Arylmalonate decarboxylase from Bordetella bronchiseptica presents a binder with a chemically mixed site. Loops rich in glycine and proline expose backbone groups that need hydrogen-bond partners, while neighboring helices offer both hydrophobic and charged side chains. A binder has to cover the nonpolar surface without leaving polar groups buried and unpaired.

Target sequence: MQQASTPTIGMIVPPAAGLVPADGARLYPDLPFIASGLGLGSVTPEGYDAVIESVVDHARRLQKQGAAVVSLMGTSLSFYRGAAFNAALTVAMREATGLPCTTMSTAVLNGLRALGVRRVALATAYIDDVNERLAAFLAEESLVPTGCRSLGITGVEAMARVDTATLVDLCVRAFEAAPDSDGILLSCGGLLTLDAIPEVERRLGVPVVSSSPAGFWDAVRLAGGGAKARPGYGRLFDES

The starting design was a 66-residue minibinder: MKFDFRNMTPEDYEELREFDADELREILKEAKEEQENGDFDEDEFEVLFFTIMYLIDLIMKKMMNQ

Backbone model:
Amino acid sequence: MQQASTPTIGMIVPPAAGLVPADGARLYPDLPFIASGLGLGSVTPEGYDAVIESVVDHARRLQKQGAAVVSLMGTSLSFYRGAAFNAALTVAMREATGLPCTTMSTAVLNGLRALGVRRVALATAYIDDVNERLAAFLAEESLVPTGCRSLGITGVEAMARVDTATLVDLCVRAFEAAPDSDGILLSCGGLLTLDAIPEVERRLGVPVVSSSPAGFWDAVRLAGGGAKARPGYGRLFDES
Amino acid sequence: MKFDFRNMTPEDYEELREFDADELREILKEAKEEQENGDFDEDEFEVLFFTIMYLIDLIMKKMMNQ
């Protein structure tokens, strides 16, 4: 069986090791993903220029490796400094490479909007300071965060104990606290959320967007080849 | 090293708030050195990232209140 030209999707990932997140192989087993590891060396109190320069350098590396799209797959990196900084990251990558570019925060926005979600309940792994930044970012982008329930994870032992049932319960608690929400954002960078999404949607009847899966969805959409995720990972992939 | 950056506690975050900006910059330097010298998997990296961003935010707040 022959296959049309398949775009290579480039991902800038926070750990320096530069590994493609596991969600990609589950969602899009037939697409080529490549990664470049950003590290945290450029993150400073003095400003954002070093972060942008580092991100641009990694985007150029991915372009030279044949990427047709570049996504910054940061956890909170893209939303933490607000909408203007997120836009600056995207513009800088696009100008440097001439490629379609996105960030994980933009992917979340695109996913929520594609599903008609305006009022969004937040379920996160983050501490409250990060949760406040996420809510502010969404509000700057004309969404309405309806409330937040979080795991408040600060250690690797606590992170290791998080399973699908915990994530489902978190989403349910977040929605039940604000049941007029149109959908749920499950923002838990570094955690595997794919199995939680369809279970929450089944129980509550509202869409769920999760950070890393949305990042893959948006990057694949930007690549323009019409590729579809494997079925059964939720409404974002099955309906949009 | 004063803090276990892999397993910060709520009490550790409370303690961070009591340091001045210069002290926080030294702690930030330690956290970045651990990132550069450590063999972190993706889950461990996320925890370190939260602490680094928290430190940066505290430093900025202390500088703005000077």
């Amino acid at each position: 069986m022959q296959q049309a030209s398949t775009p290579t999707i480039g991902m800038i990932v926070p750990p320096a090791a530069g590994l493609v997140p596991a969600d990609g192989a589950r969602l899009y087993p037939d697409l080529p993903f490549i990664a470049s590891g950003l590290g945290l060396g450029s993150v400073t109190p003095e400003g954002y220029d070093a972060v942008i320069e580092s991100v641009v350098d990694h985007a150029r590396r991915l372009q030279k490796q044949g990427a047709a799209v570049v996504s910054l797959m940061g956890t909170s990196l893209s939303f933490y400094r607000g909408a203007a900084f997120n836009a600056a990251l995207t513009v800088a990558m696009r100008e440097a490479t001439g490629l379609p570019c996105t960030t994980m925060s933009t992917a979340v926005l695109n996913g929520l909007r594609a599903l008609g979600v305006r009022r969004v309940a937040l379920a996160t792994a983050y501490i409250d300071d990060v949760n406040e930044r996420l809510a502010a970012f969404l509000a700057e982008e004309s969404l309405v965060p309806t409330g937040c329930r979080s795991l408040g994870i600060t250690g690797v032992e606590a992170m290791a104990r998080v399973d699908t049932a915990t994530l489902v319960d978190l989403c349910v608690r977040a929605f039940e606290a604000a049941p007029d929400s149109d959908g749920i954002l499950l923002s838990c960078g570094g955690l595997l959320t794919l199995d939680a999404i369809p279970e929450v949607e089944r129980r509550l009847g509202v869409p769920v967007v999760s950070s890393s899966p949305a990042g893959f969805w948006d990057a694949v959409r930007l690549a323009g080849g019409g590729a579809k995720a494997r079925p059964g990972y939720g409404r974002l992939f099955d309906e949009s | 090293m004063k803090f276990d950056f892999r397993n910060m506690t709520p009490e550790d975050y409370e303690e961070l708030r009591e340091f001045d900006a210069d002290e926080l910059r030294e702690i930030l330097k330690e956290a970045k050195e651990e990132q550069e010298n450590g063999d972190f998997d993706e889950d461990e990296f996320e925890v370190l990232f939260f602490t680094i961003m928290y430190l940066i935010d505290l430093i900025m707040k202390k500088m703005m209140n000077q």

Its third helix supplied most of the interface, helped by the second helix and an early loop. All structures described here, and all gains, losses and neutral effects, were computed rather than measured.

## Mutant 1: K32L/E42F/F50Y/I56F

In binder helix 2, K32 hydrogen-bonded to the backbone of target V43. In helix 3, E42 grazed target L19 and P21, F50 lay against Y126, and I56 covered V43, T44 and P45. With all four replaced, the mutant was predicted to bind more strongly than the starting design and became the current lead.

F42 settled among target V13, P14, P15, P21, M73 and G190. Y50 met target I127 and V130 and hydrogen-bonded to D129, L32 touched target S42 and V43, and F56 kept the isoleucine's partners. Filling a nonpolar pocket and adding a hydrogen bond may both have helped, but no substitution was tested alone.

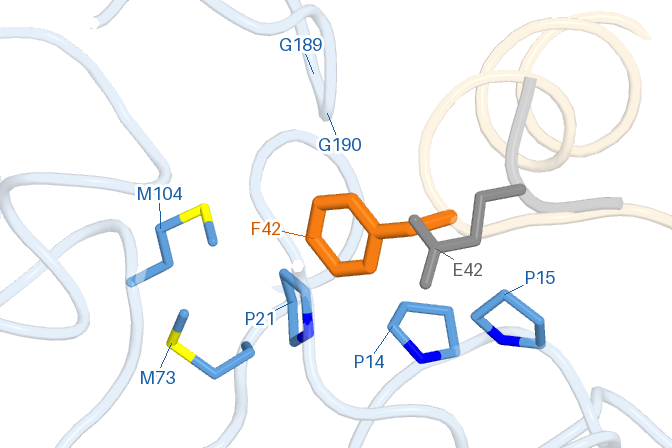
E42F beside target P14, P15, P21 and M73, with the old side chain gray, the new one orange and target residues blue. Throughout, dashed lines are the polar contacts of just the one model drawn; a bond that most other predictions lack is treated as absent in the text.

## Mutant 2: D43F

Binder D43, in helix 3, contacted target M159, G190 and L191 and hydrogen-bonded to the L191 backbone. Introduced into the current lead, D43F greatly loosened predicted binding and was dropped. No reliable bound arrangement emerged. The ring could not make that hydrogen bond and was probably too bulky.

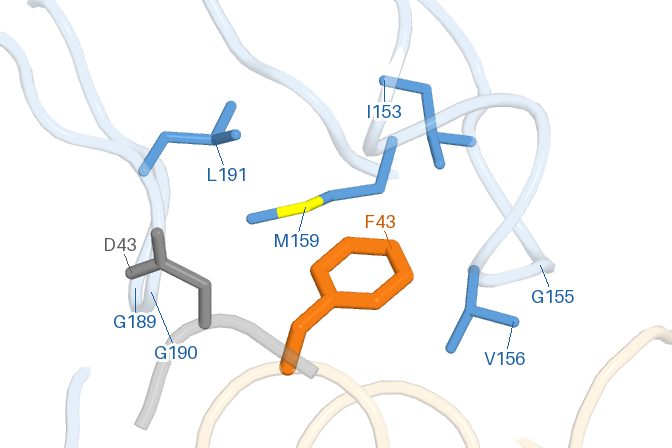
D43F near target M159, G190 and L191.

## Mutant 3: E36V/D41K/F42L/D57K

E36 in binder helix 2 hydrogen-bonded to the backbone of target G41, and loop residue D41 brushed target P15. F42 occupied the proline-lined pocket, while D57 in helix 3 bonded to target Y80 and R133. With these substitutions, the binder was expected to bind far worse, and the current lead stood.

The mutant could not be placed with confidence. Lysine facing target R133 and a less well-filled pocket were possible causes that could not be separated.

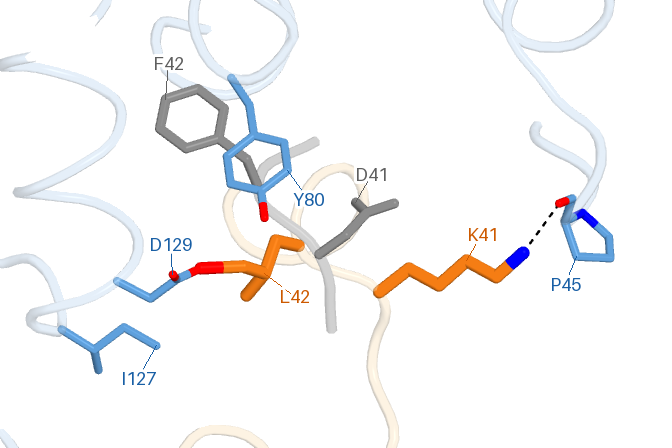
F42L and D41K, with the old binder overlaid on the new pose, and target P45, Y80, I127 and D129.

## Mutant 4: R6M/Y13Q/V47N/Y54E

Binder loop residue R6 paired backbones with target V156. Y13 in helix 1 and V47 in helix 3 both touched target T154, whereas Y54 scarcely reached target Y80 and D129. The mutant was computed to bind much less strongly and was discarded.

Its position was uncertain. More polar side chains may have weakened packing around target T154, and E54 may have repelled target D129.

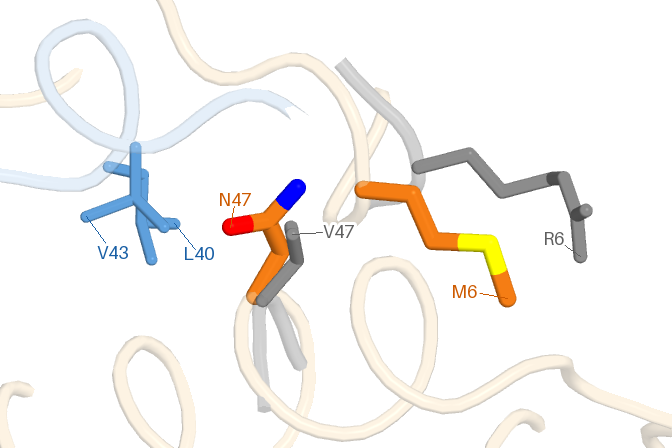
V47N and R6M, with the old binder overlaid on the new pose, and target L40 and V43.

## Mutant 5: Q35S

Q35 in binder helix 2 rested against target G39 and L40. Substituting serine tightened predicted binding, and the change was carried forward. S35 hydrogen-bonded to the backbone of target L40, suggesting that a short polar side chain suited this close approach to the loop.

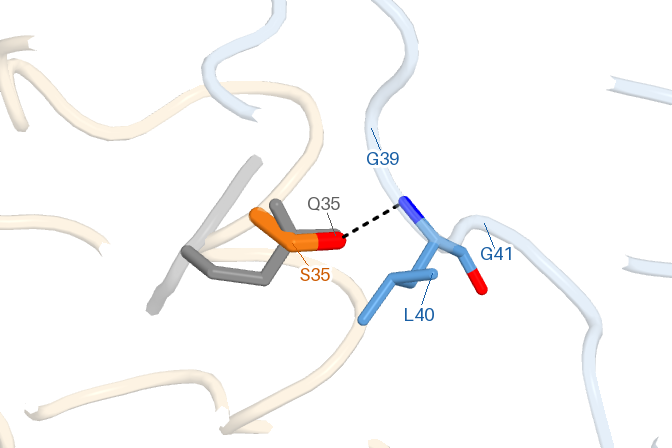
Q35S beside target G39, L40 and G41.

## Mutant 6: M53F

M53 in binder helix 3 lay against target Y48 and Y80. With phenylalanine there, the binder was expected to bind worse, so methionine stayed.

F53 touched the same tyrosines, but contacts shifted elsewhere: binder F45, F49 and Y50 lost target L40, S76 and V130, respectively. The rigid ring may have disturbed the seating of the helix.

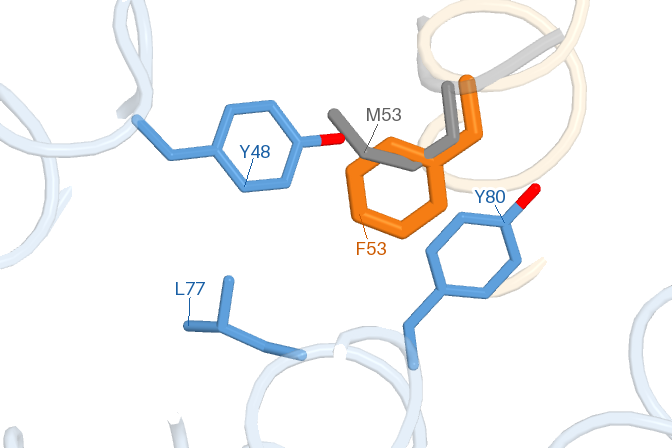
M53F beside target Y48, L77 and Y80.

## Mutant 7: D43Y

In the current lead, binder D43 touched target G190. The tyrosine mutant was predicted to bind far less strongly and was set aside. No dependable complex emerged, again suggesting too little room for a ring, even one bearing a hydroxyl.

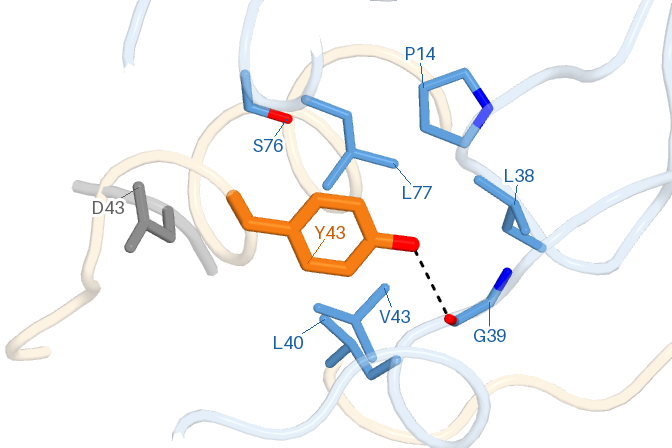
D43Y, with the old binder overlaid on the new pose, and target P14, L40, S76 and L77.

## Mutant 8: Y54F

Y54 in binder helix 3 had no consistent target contact. Removing its hydroxyl strengthened modelled binding, and this mutant became the current lead.

F54 also lacked a steady partner. Binder Y50 regained its hydrogen bond to target D129, so the benefit may have been indirect, but the contacts at position 54 did not explain it.

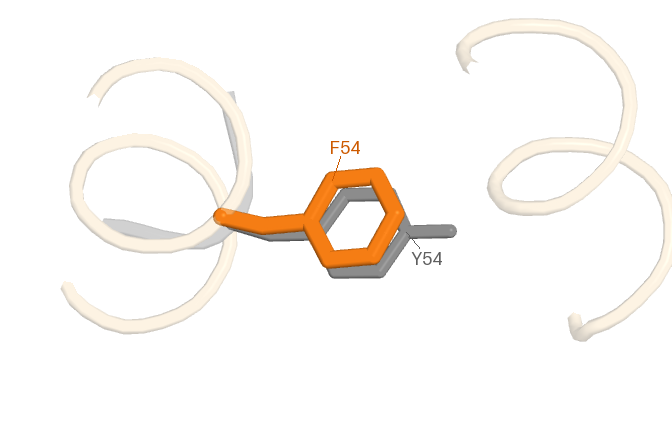
Y54F, with no target residue near enough to be drawn.

## Mutant 9: F45A/E46D/M53F/M60E

Along binder helix 3, F45 covered target P14, P15 and L40, and E46 hydrogen-bonded to target S76. M53 met target Y48 and Y80, and M60 touched target P45 and E46. With all four replaced, predicted binding was worse, and none was kept.

A45 lost target L40 and the shorter D46 lost the hydrogen bond, although F53 added contacts and E60 formed a salt bridge with target R81. The losses plausibly outweighed the gains, but M53F had also been unfavorable alone.

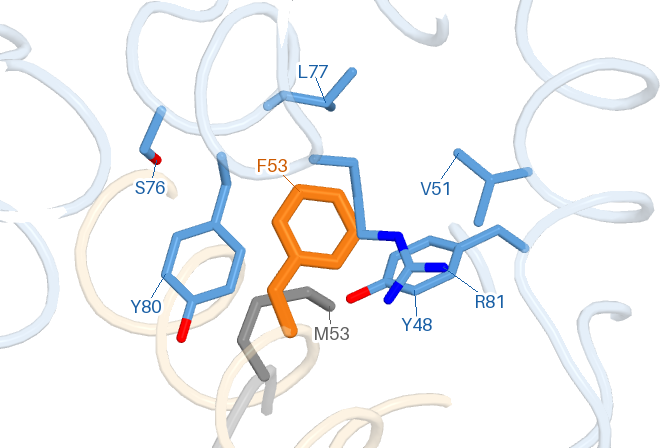
M53F among target Y48, L77, Y80 and R81.

## Mutant 10: D43M

Binder D43, still against target G190, was changed to methionine. The mutant was computed to bind much more weakly and was rejected.

M43 reached target V156, M159, A160, G190 and L191, but the binder shifted, losing the salt bridge from its R25 to target E46. Methionine, phenylalanine and tyrosine are all larger and uncharged, so aspartate's size, charge or both probably mattered.

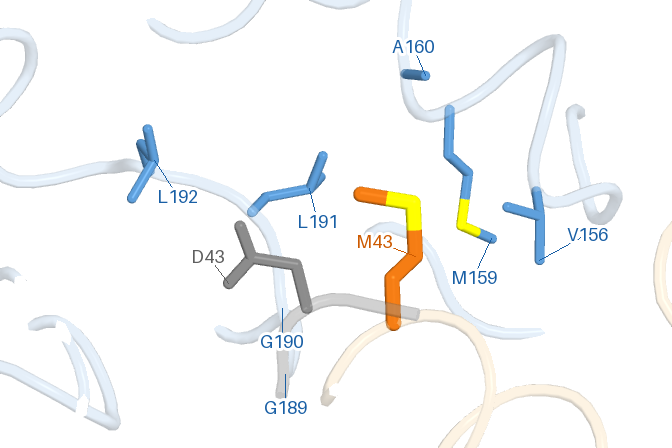
D43M among target V156, M159, G190 and L191.

## Mutant 11: L32E

L32 in binder helix 2 lay against target L40 and G41. Glutamate here sharply loosened predicted binding, so leucine remained. E32 only skimmed the loop, and binder S35 lost its hydrogen bond. A carboxylate, costly to strip of water, probably suited this nonpolar patch poorly.

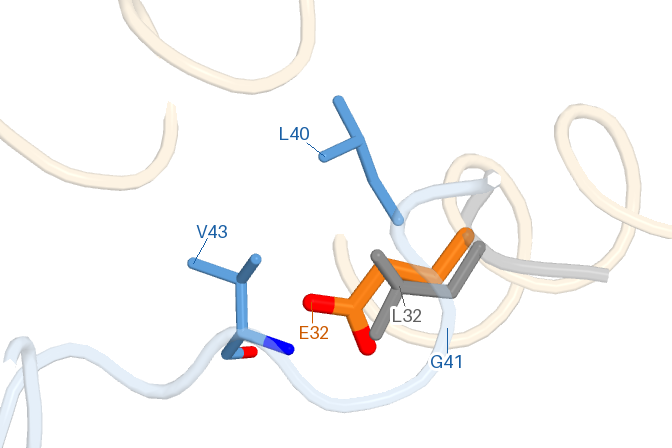
L32E beside target L40, G41 and V43.

## Mutant 12: F49I

F49 in binder helix 3 spanned target L40, S76, L77 and Y80. With isoleucine in its place, the binder was expected to bind worse, and the current lead stood. I49 touched only target P14 and L77, suggesting that the shorter, branched side chain could not bridge the same surface.

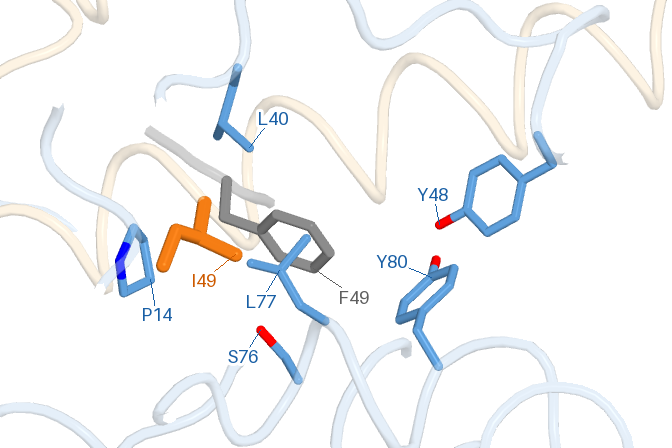
F49I among target P14, L40, L77 and Y80.

## Mutant 13: F56M

F56 in binder helix 3 covered target V43, T44, P45 and Y48. The methionine mutant was predicted to bind about as strongly as the current lead, which was retained. M56 kept all those partners except T44, so a large nonpolar side chain seemed sufficient without a ring.

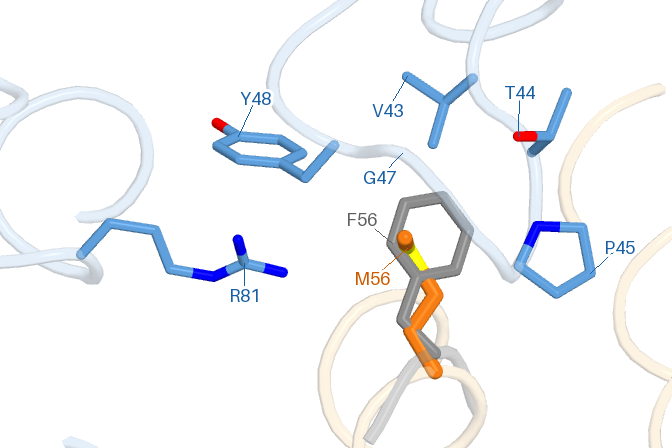
F56M beside target V43, T44, P45 and Y48.

## Mutant 14: R6Y

Binder R6 rested on target V156 and shared a backbone hydrogen bond with it. Substituting tyrosine greatly weakened modelled binding, and arginine was kept.

Y6 preserved that bond but lost the packing. The binder shifted, and its M8 switched backbone partners from target T154 to G155, suggesting that the ring had pushed the loops out of register.

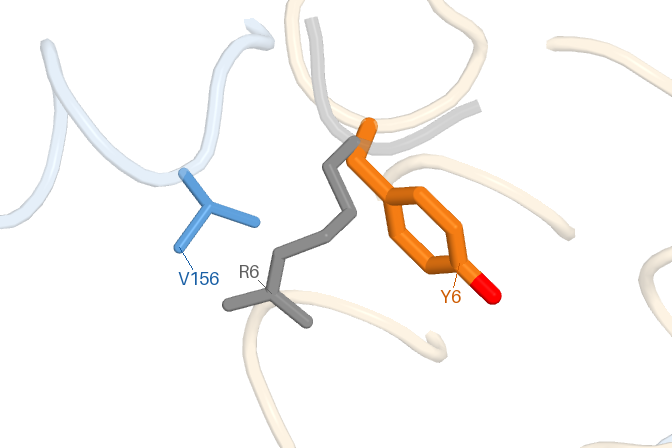
R6Y beside target V156.

## What the predictions favored

The best design carried K32L/Q35S/E42F/F50Y/Y54F/I56F. It was predicted to bind far better than the start, with moderate confidence in its interface.

Final sequence: MKFDFRNMTPEDYEELREFDADELREILKEALEESENGDFDFDEFEVLFYTIMFLFDLIMKKMMNQ

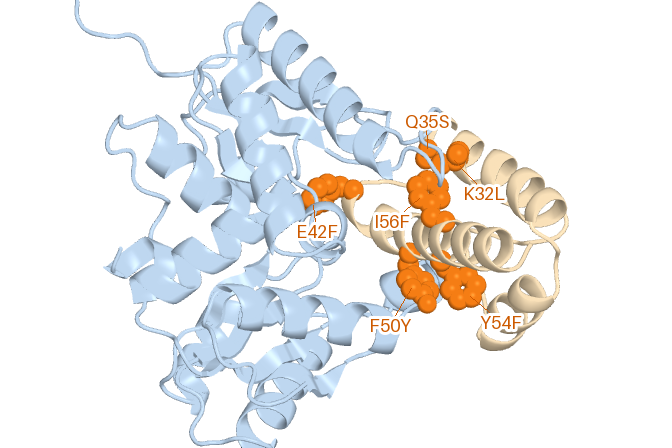
The final complex, with the target pale blue, the binder pale orange and substituted side chains as orange spheres.

The predictions favored a largely hydrophobic face on binder helix 3: aromatic F42 and F45 around target P14, F49 reaching from target L40 to Y80, flexible M53 against the target tyrosines, and phenylalanine or methionine at position 56. Polar contacts accompanied this face, from binder E46 to target S76, Y50 to D129, and D57 to R81 and R133. Just outside the interface, phenylalanine was preferred to tyrosine at binder position 54.

On the flanks, the models favored nonpolar L32 and small, polar S35 against the target loop around L40, with binder residues 6 to 8 bonded to the backbone of the loop around V156. They disfavored larger, uncharged replacements for binder D43, glutamate at 32, isoleucine at 49, phenylalanine at 53 and tyrosine at 6.